How do you grip a protein surface crowded with arginines and lysines, with aspartates and aromatic rings scattered among them? Charged groups are comfortable in water, so a binder has to offer something in return for covering them. That is the problem posed by our target, a WYL domain-containing protein from Cohaesibacter.

Here is the target: MESKYACEALKNHDVLKINYHGYDRNVEVHAVGKTLRGNELMYVYQTSGGSRTGDLGWKRMKVADAKFVGTINGAAKTPRPDYHHEDTGLHDTVCTL

And here is our starting binder, a nanobody: QVQLQESGGGLVQAGGSLRLSCTTSGRTFRIKTMSWFRQAPGEEREFVGAISLSNGSTDYADSVKGRFTISRDNAKNTFYLQMNSLKTEDTAVYYCAASFFDDGRYEEFYDYWGQGTQVTVSS

Co-folded model of the target and the binder:
């Protein structure tokens, strides 16, 4: 997935719909950027769908591994009250809340 | 914040078994995922397996499924990697890692790492 889809959802407060590591997921994007190793990550709150652990909540996702499915316009409850920028793991940001 | 210490590495013959331990200390209540990674010389660090502390579910790399088992001892803040049917390809430095997030197969999702323990599998 190109990072522009994550950043557009972030700016519009849309829920981002993706397939990530074989699971369909709805996520609320809070930051997009790069790690020190140059990998592009997004820091998201998963509101529904599957995951390897079955857990919802805060996740660091590799943007390249996500397949864009769609958006739910205006549905994101962002920023979440427990959002902390230091938890993103990002060195350089592309877009952030 | 969180300190990790591996132990139990060593030399073992192919087909043999070895159990690694990872002891955690510090702010361990925040940990959501514990994992094992390994790195052979000249290779990138690769995911071996993980355990969720929320529900105990496990995940394993395909190369180790059916041979390796992750478990925990709730009373001791200790996590184990039981390695059975070892192959020479399993020779590597093994690291335990901890994350405050779930769904972590990538090393960049783990903020806390041990020093590593060498496992050498001889033919």
């Amino acid at each position: 997935m190109e990072s522009k889809y994550a950043c557009e959802a972030l700016k519009n407060h849309d829920v981002l719909k993706i397939n990530y590591h074989g699971y369909d997921r709805n996520v609320e994007v809070h930051a997009v950027g790069k790690t020190l190793r140059g990998n592009e990550l997004m820091y998201v709150y998963q509101t529904s769908g599957g995951s390897r652990t079955g857990d919802l909540g805060w996740k660091r996702m590799k943007v390249a591994d996500a397949k864009f499915v769609g958006t739910i316009n205006g549905a994101a409850k962002t920023p979440r009250p427990d959002y902390h920028h230091e938890d993103t793991g990002l060195h350089d940001t592309v877009c952030t809340l | 914040q969180v300190q990790l210490q591996e132990s139990g590495g060593g030399l073992v013959q192919a087909g043999g078994s070895l159990r690694l331990s990872c002891t955690t200390s510090g702010r361990t209540f925040r940990i959501k995922t514990m994992s094992w990674f390994r790195q052979a010389p000249g290779e990138e660090r690769e995911f071996v397996g993980a355990i969720s502390l929320s529900n105990g579910s496990t995940d394993y790399a395909d190369s180790v499924k059916g041979r390796f088992t992750i478990s925990r001892d709730n009373a001791k803040n200790t996590f184990y990697l039981q390695m059975n049917s070892l192959k020479t390809e399993d020779t590597a430095v093994y690291y335990c890692a901890a994350s405050f997030f779930d769904d972590g197969r990538y090393e960049e999702f783990y903020d806390y790492w041990g020093q590593g323990t060498q496992v050498t599998v001889s033919s």

Every structure and outcome we discuss is computed, not measured. Numbering runs sequentially along each chain, with no antibody scheme.

## Mutant 1: D102A

We begin in the binder's CDR3 loop, where D102A weakens predicted affinity. Asp102 forms a salt bridge with target Lys59 and a hydrogen bond with target Thr53. The mutant cannot be placed reliably, but alanine can make neither bond, which probably outweighs any relief from repulsion by target Asp55.

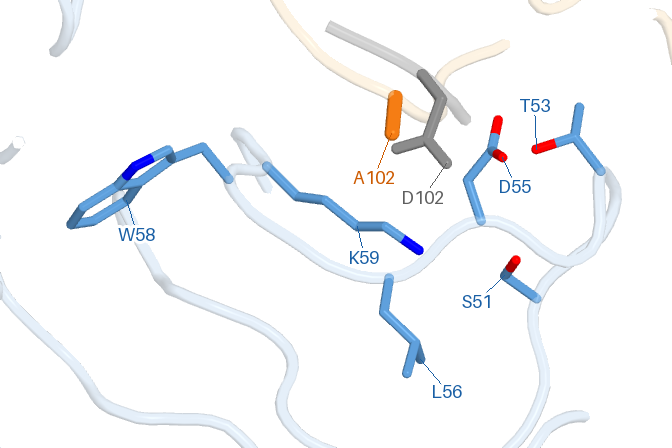
D102A near target Thr53, Asp55 and Lys59, with the old side chain gray, the new one orange and the target blue. In every panel, a dashed line is a polar contact in that particular model; some don't hold up in repeat predictions, and the text doesn't count them.

## Mutant 2: E108R

With E108R, the complex is predicted to form far less readily. Glu108, in CDR3, hydrogen-bonds to target Thr35 and Asn39 and rests against Arg37. The new pose is uncertain, but reversing the charge beside a target arginine is a plausible cause.

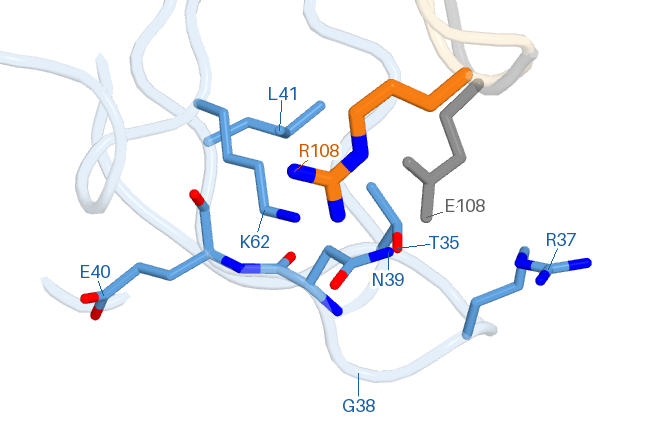
E108R, laid onto the earlier design's pose, near target Thr35, Arg37 and Asn39.

## Mutant 3: R30L+R105T

In the presence of R30L+R105T, modelled binding appears greatly diminished. Arg30 in CDR1 only grazes target Asp87, and Arg105 in CDR3 sits near the like-charged target Arg52. Those contacts don't explain the loss, and we have no dependable mutant structure.

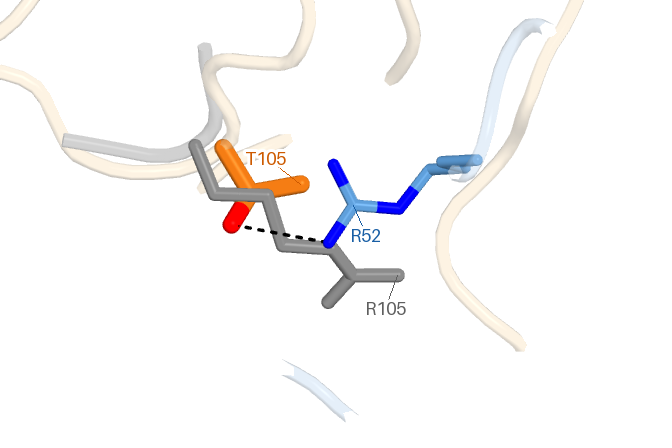
R105T beside target Arg52.

## Mutant 4: D103Y

D103Y sharply weakens predicted affinity. Asp103, in CDR3, makes salt bridges with target Arg25 and Arg52. We can't say where the tyrosine settles, but a bulky neutral ring presumably leaves those charges less well compensated.

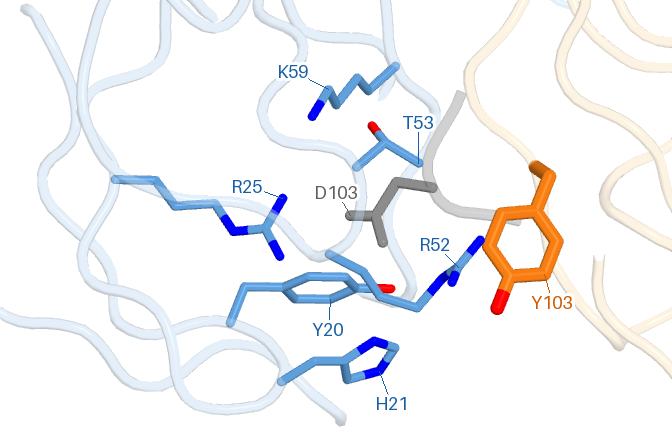
D103Y near target Arg25, Arg52 and Lys59.

## Mutant 5: D103T+F109S

After D103T+F109S, the complex is expected to form less readily. We remove that same acid, along with a CDR3 ring that lies against target Leu41, Arg60 and Met61. Either loss could matter, and the mutant's pose is unresolved.

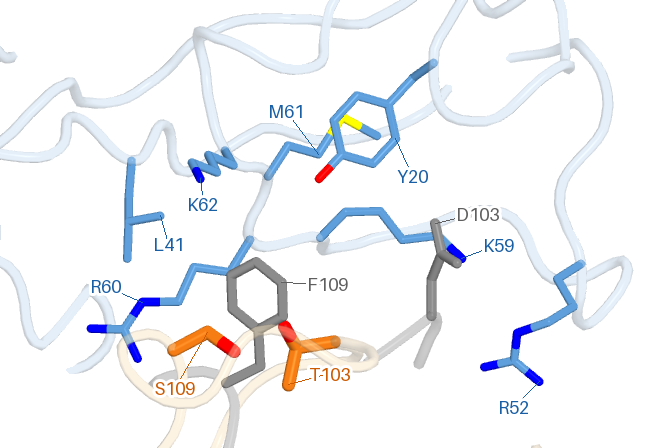
D103T+F109S with target Leu41, Arg52, Arg60 and Met61.

## Mutant 6: G104V

With G104V, predicted binding appears enhanced. Gly104 in CDR3 just brushes target Arg52, and valine makes no consistent contact here, so the contacts offer no explanation. Perhaps its branched side chain restricts the loop to a useful shape. This mutant becomes the current lead.

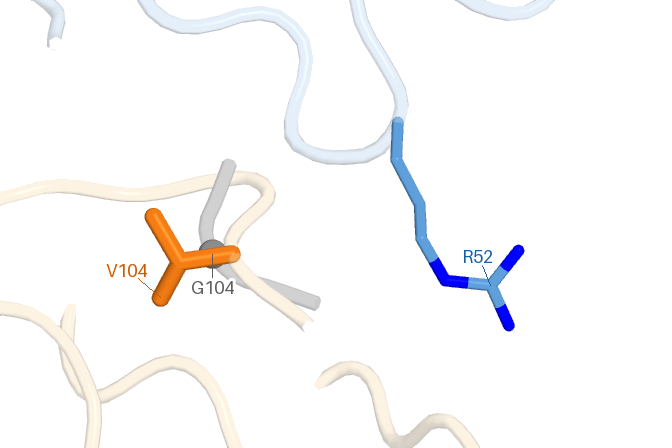
G104V beside target Arg52.

## Mutant 7: T33E+S57Y

Adding T33E+S57Y improves predicted affinity. Thr33 in CDR1 has no stable partner, and Ser57 in CDR2 hardly reaches target Thr53. Their replacements converge on target Arg52: Glu33 forms a salt bridge, and Tyr57 lies against it. Both a carboxylate and a ring suit arginine's flat, charged end, though we can't divide the credit. We carry both forward with G104V.

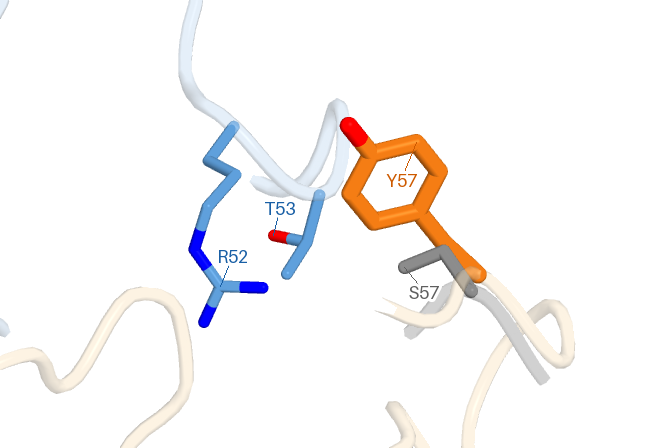
S57Y with target Arg52 and Thr53.

## Mutant 8: E108R

When E108R is made in the current lead, the modelled complex forms far less readily. Arg108 still touches target Arg37, but the hydrogen bonds to target Thr35 and Asn39 disappear, as does binder Glu107's salt bridge to Arg37. This patch seems to prefer an acid in both backgrounds.

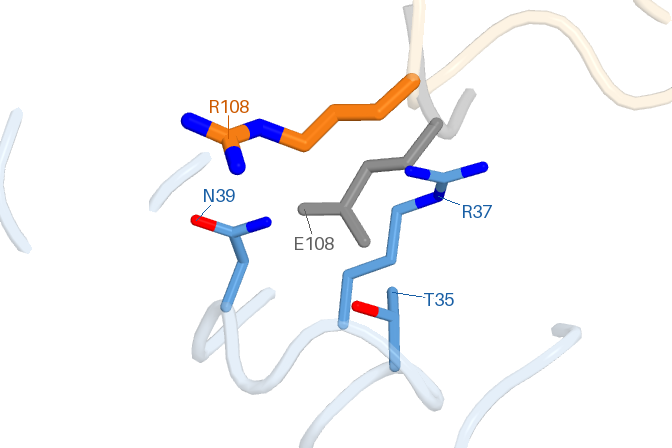
E108R with target Thr35, Arg37 and Asn39.

## Mutant 9: Y106R

In the presence of Y106R, computed binding appears much diminished. Tyr106, in CDR3, nestles against target His21, Lys62 and Asp65, hydrogen-bonding to the last. Arginine gains a salt bridge to Asp65, but gives up the packing and brings positive charge near Lys62. Binder Phe101 and Glu108 lose contacts too, suggesting that the disturbance spreads.

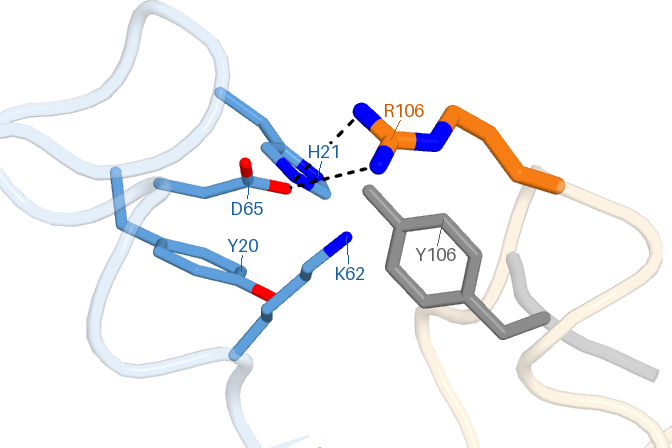
Y106R with target His21, Lys62 and Asp65.

## Mutant 10: E33A+Y57N

E33A+Y57N greatly weakens predicted affinity. Binder Ala33 loses the salt bridge to target Arg52, while Asn57 gives up the ring's packing and only skims target Thr53. That supports the value of the pair, still without separating its members.

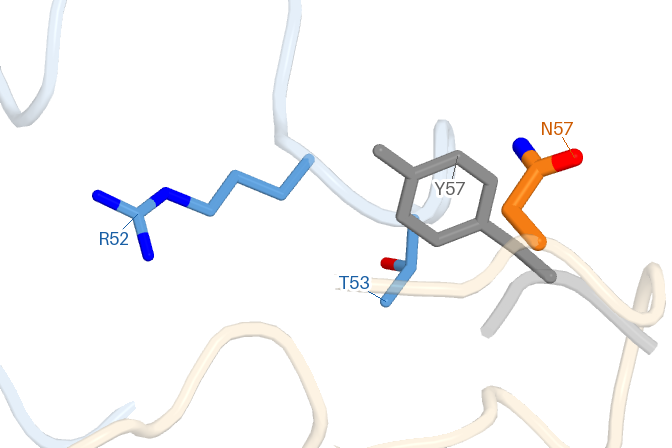
Y57N with target Arg52 and Thr53.

## Mutant 11: S54A+Y106K

With S54A+Y106K, the complex is predicted to form far less readily. In CDR2, alanine removes Ser54's hydrogen bond to target Asp55. Binder Lys106 pairs with target Asp65 but loses tyrosine's packing. As with arginine, charge seems a poor substitute for the ring, although S54A may share the cost.

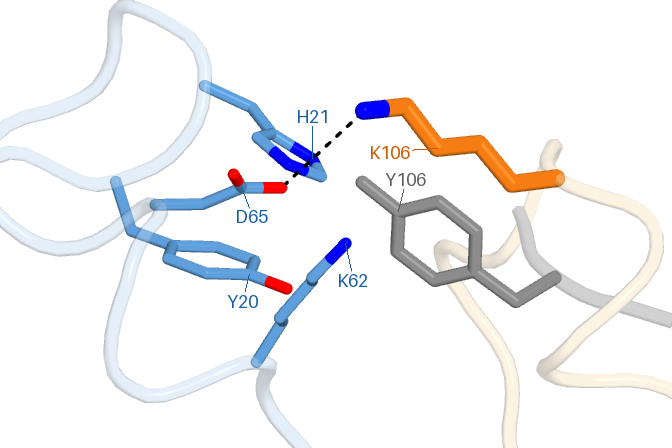
Y106K with target His21, Lys62 and Asp65.

## Mutant 12: D59Q+D111Q

In the presence of D59Q+D111Q, modelled binding appears diminished. In CDR2, Gln59 turns a glancing contact with target Arg52 into packing and a hydrogen bond. In CDR3, Gln111 still touches target Arg60 but lacks aspartate's salt bridge. The lost charge may outweigh the new contacts.

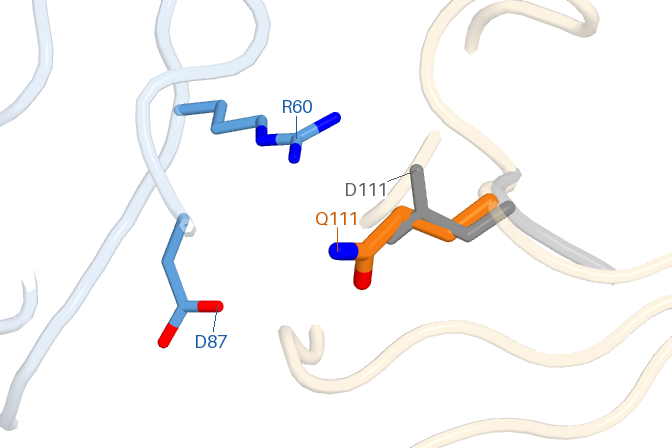
D111Q with target Arg60 and Asp87.

## Mutant 13: D59W

D59W leaves predicted affinity about as it is. Tryptophan leans on target Arg52, which Asp59 scarcely reaches, but binder Glu33 and Asp103 lose their salt bridges to that arginine. Gains and losses may cancel, and we keep the current lead.

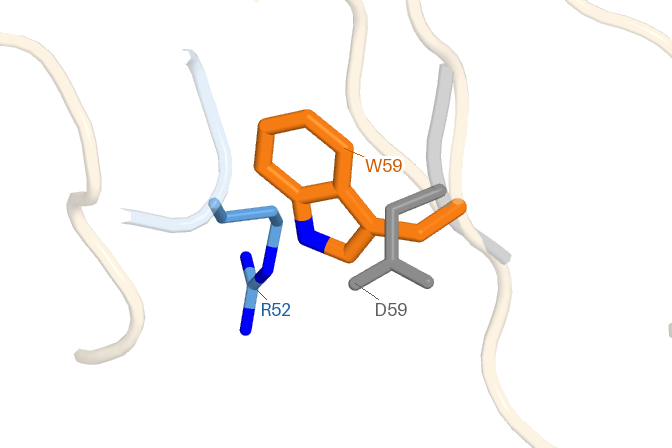
D59W beside target Arg52.

## Mutant 14: D102S+Y106G

After D102S+Y106G, the complex is expected to form less readily. Binder Ser102 hydrogen-bonds to target Asp55, replacing aspartate's bonds to Thr53 and Lys59. Binder Gly106 keeps none of tyrosine's contacts. The new bond apparently cannot cover these losses.

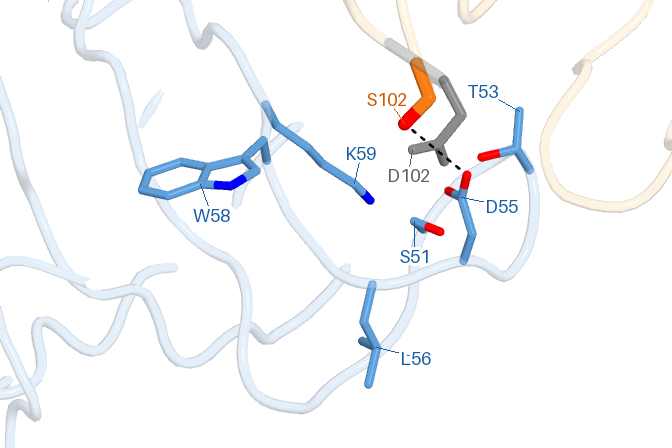
D102S with target Thr53, Asp55 and Lys59.

## Mutant 15: R105Y

With R105Y, predicted binding appears enhanced. In the current lead, Arg105 rests on target His21, whereas tyrosine spreads across target Tyr20, His21 and Arg52. Around Arg52, binder Asp59 regains a salt bridge, while binder Asp103 trades its own for a hydrogen bond to the backbone. A neutral ring plausibly suits this aromatic, positive patch better than another cation does. We carry R105Y forward.

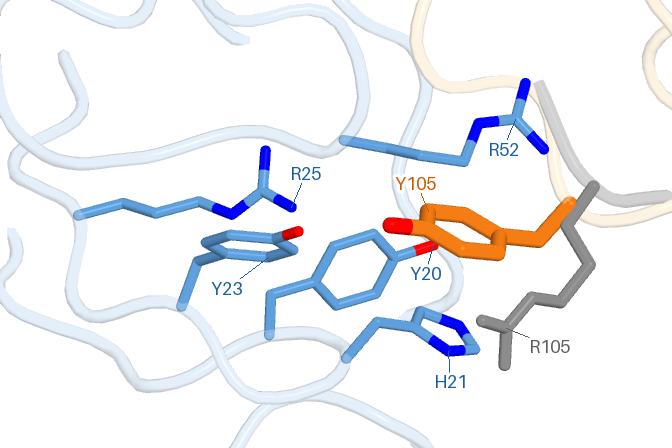
R105Y with target Tyr20, His21 and Arg52.

## Mutant 16: F109S

F109S on its own weakens predicted affinity. Binder Phe109 covers target Leu41, Arg60, Met61 and Lys62, while serine offers only a backbone hydrogen bond to Arg60. The likely cost is nonpolar packing, which the long stems of arginine and lysine can also support.

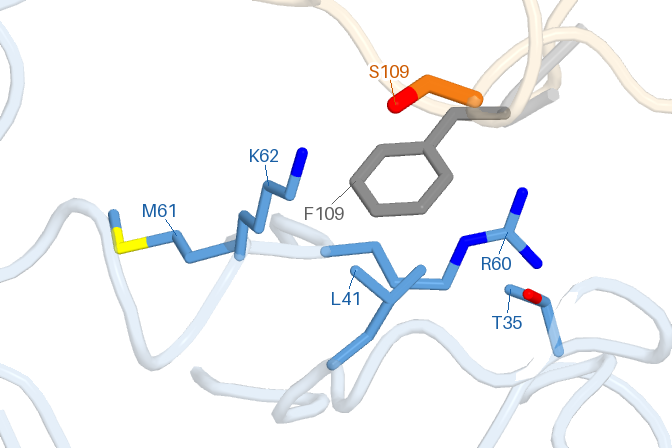
F109S with target Leu41, Arg60, Met61 and Lys62.

## Mutant 17: D111Y

With D111Y, the modelled complex forms far less readily. Tyrosine hydrogen-bonds to target Arg60 and touches both it and Gly89, but the salt bridge is gone. Together with the glutamine mutant, this suggests that charge matters more here than added contact.

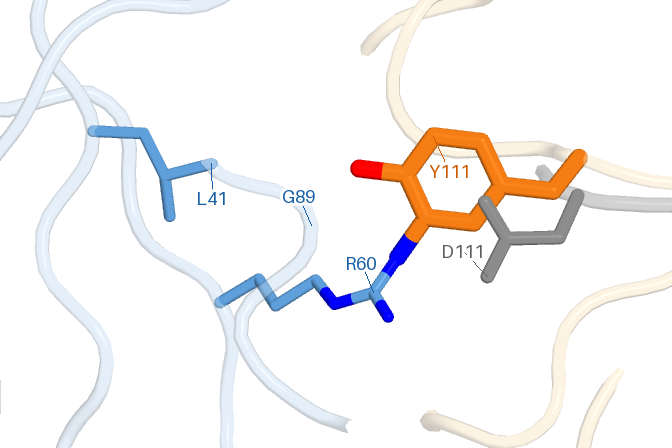
D111Y with target Leu41, Arg60 and Gly89.

## Where we arrive

The best design is mutant 15, carrying T33E+S57Y+G104V+R105Y. Its predicted binding is far better than that of the starting design, with moderate confidence in the modelled interface.

Here is its sequence: QVQLQESGGGLVQAGGSLRLSCTTSGRTFRIKEMSWFRQAPGEEREFVGAISLSNGYTDYADSVKGRFTISRDNAKNTFYLQMNSLKTEDTAVYYCAASFFDDVYYEEFYDYWGQGTQVTVSS

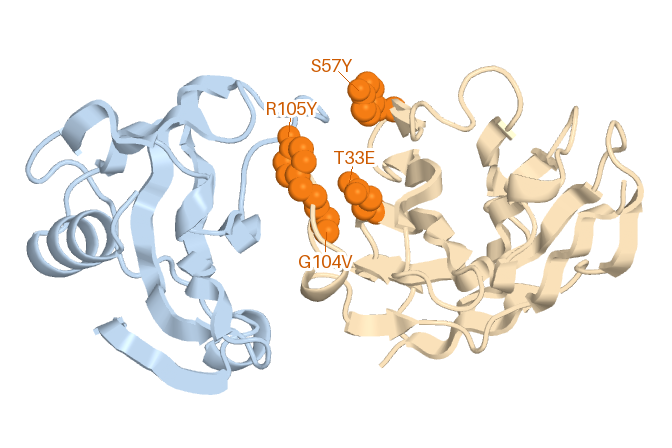
The final complex, with the target pale blue, the binder pale orange and the side chains changed by T33E+S57Y+G104V+R105Y as orange spheres.

So what does this target want? The predictions favor a binder whose CDR3 carries most of the interface, with acids facing the target's bases: Asp102 at Lys59, Asp103 at Arg25 and Lys59, Asp111 at Arg60, and Glu108 beside Arg37, bonding to Thr35 and Asn39. They favor aromatic rings at binder positions 105, 106 and 109, and valine over glycine at 104. Binder Phe101 also packs broadly, though it is never mutated. From the other loops, they favor Glu33 and Tyr57 together around target Arg52.

They disfavor neutralizing those CDR3 acids, putting positive charge at binder position 106 or 108, and shrinking the ring at 109. On this surface, weigh every new contact against the charge pairing or packing that it displaces.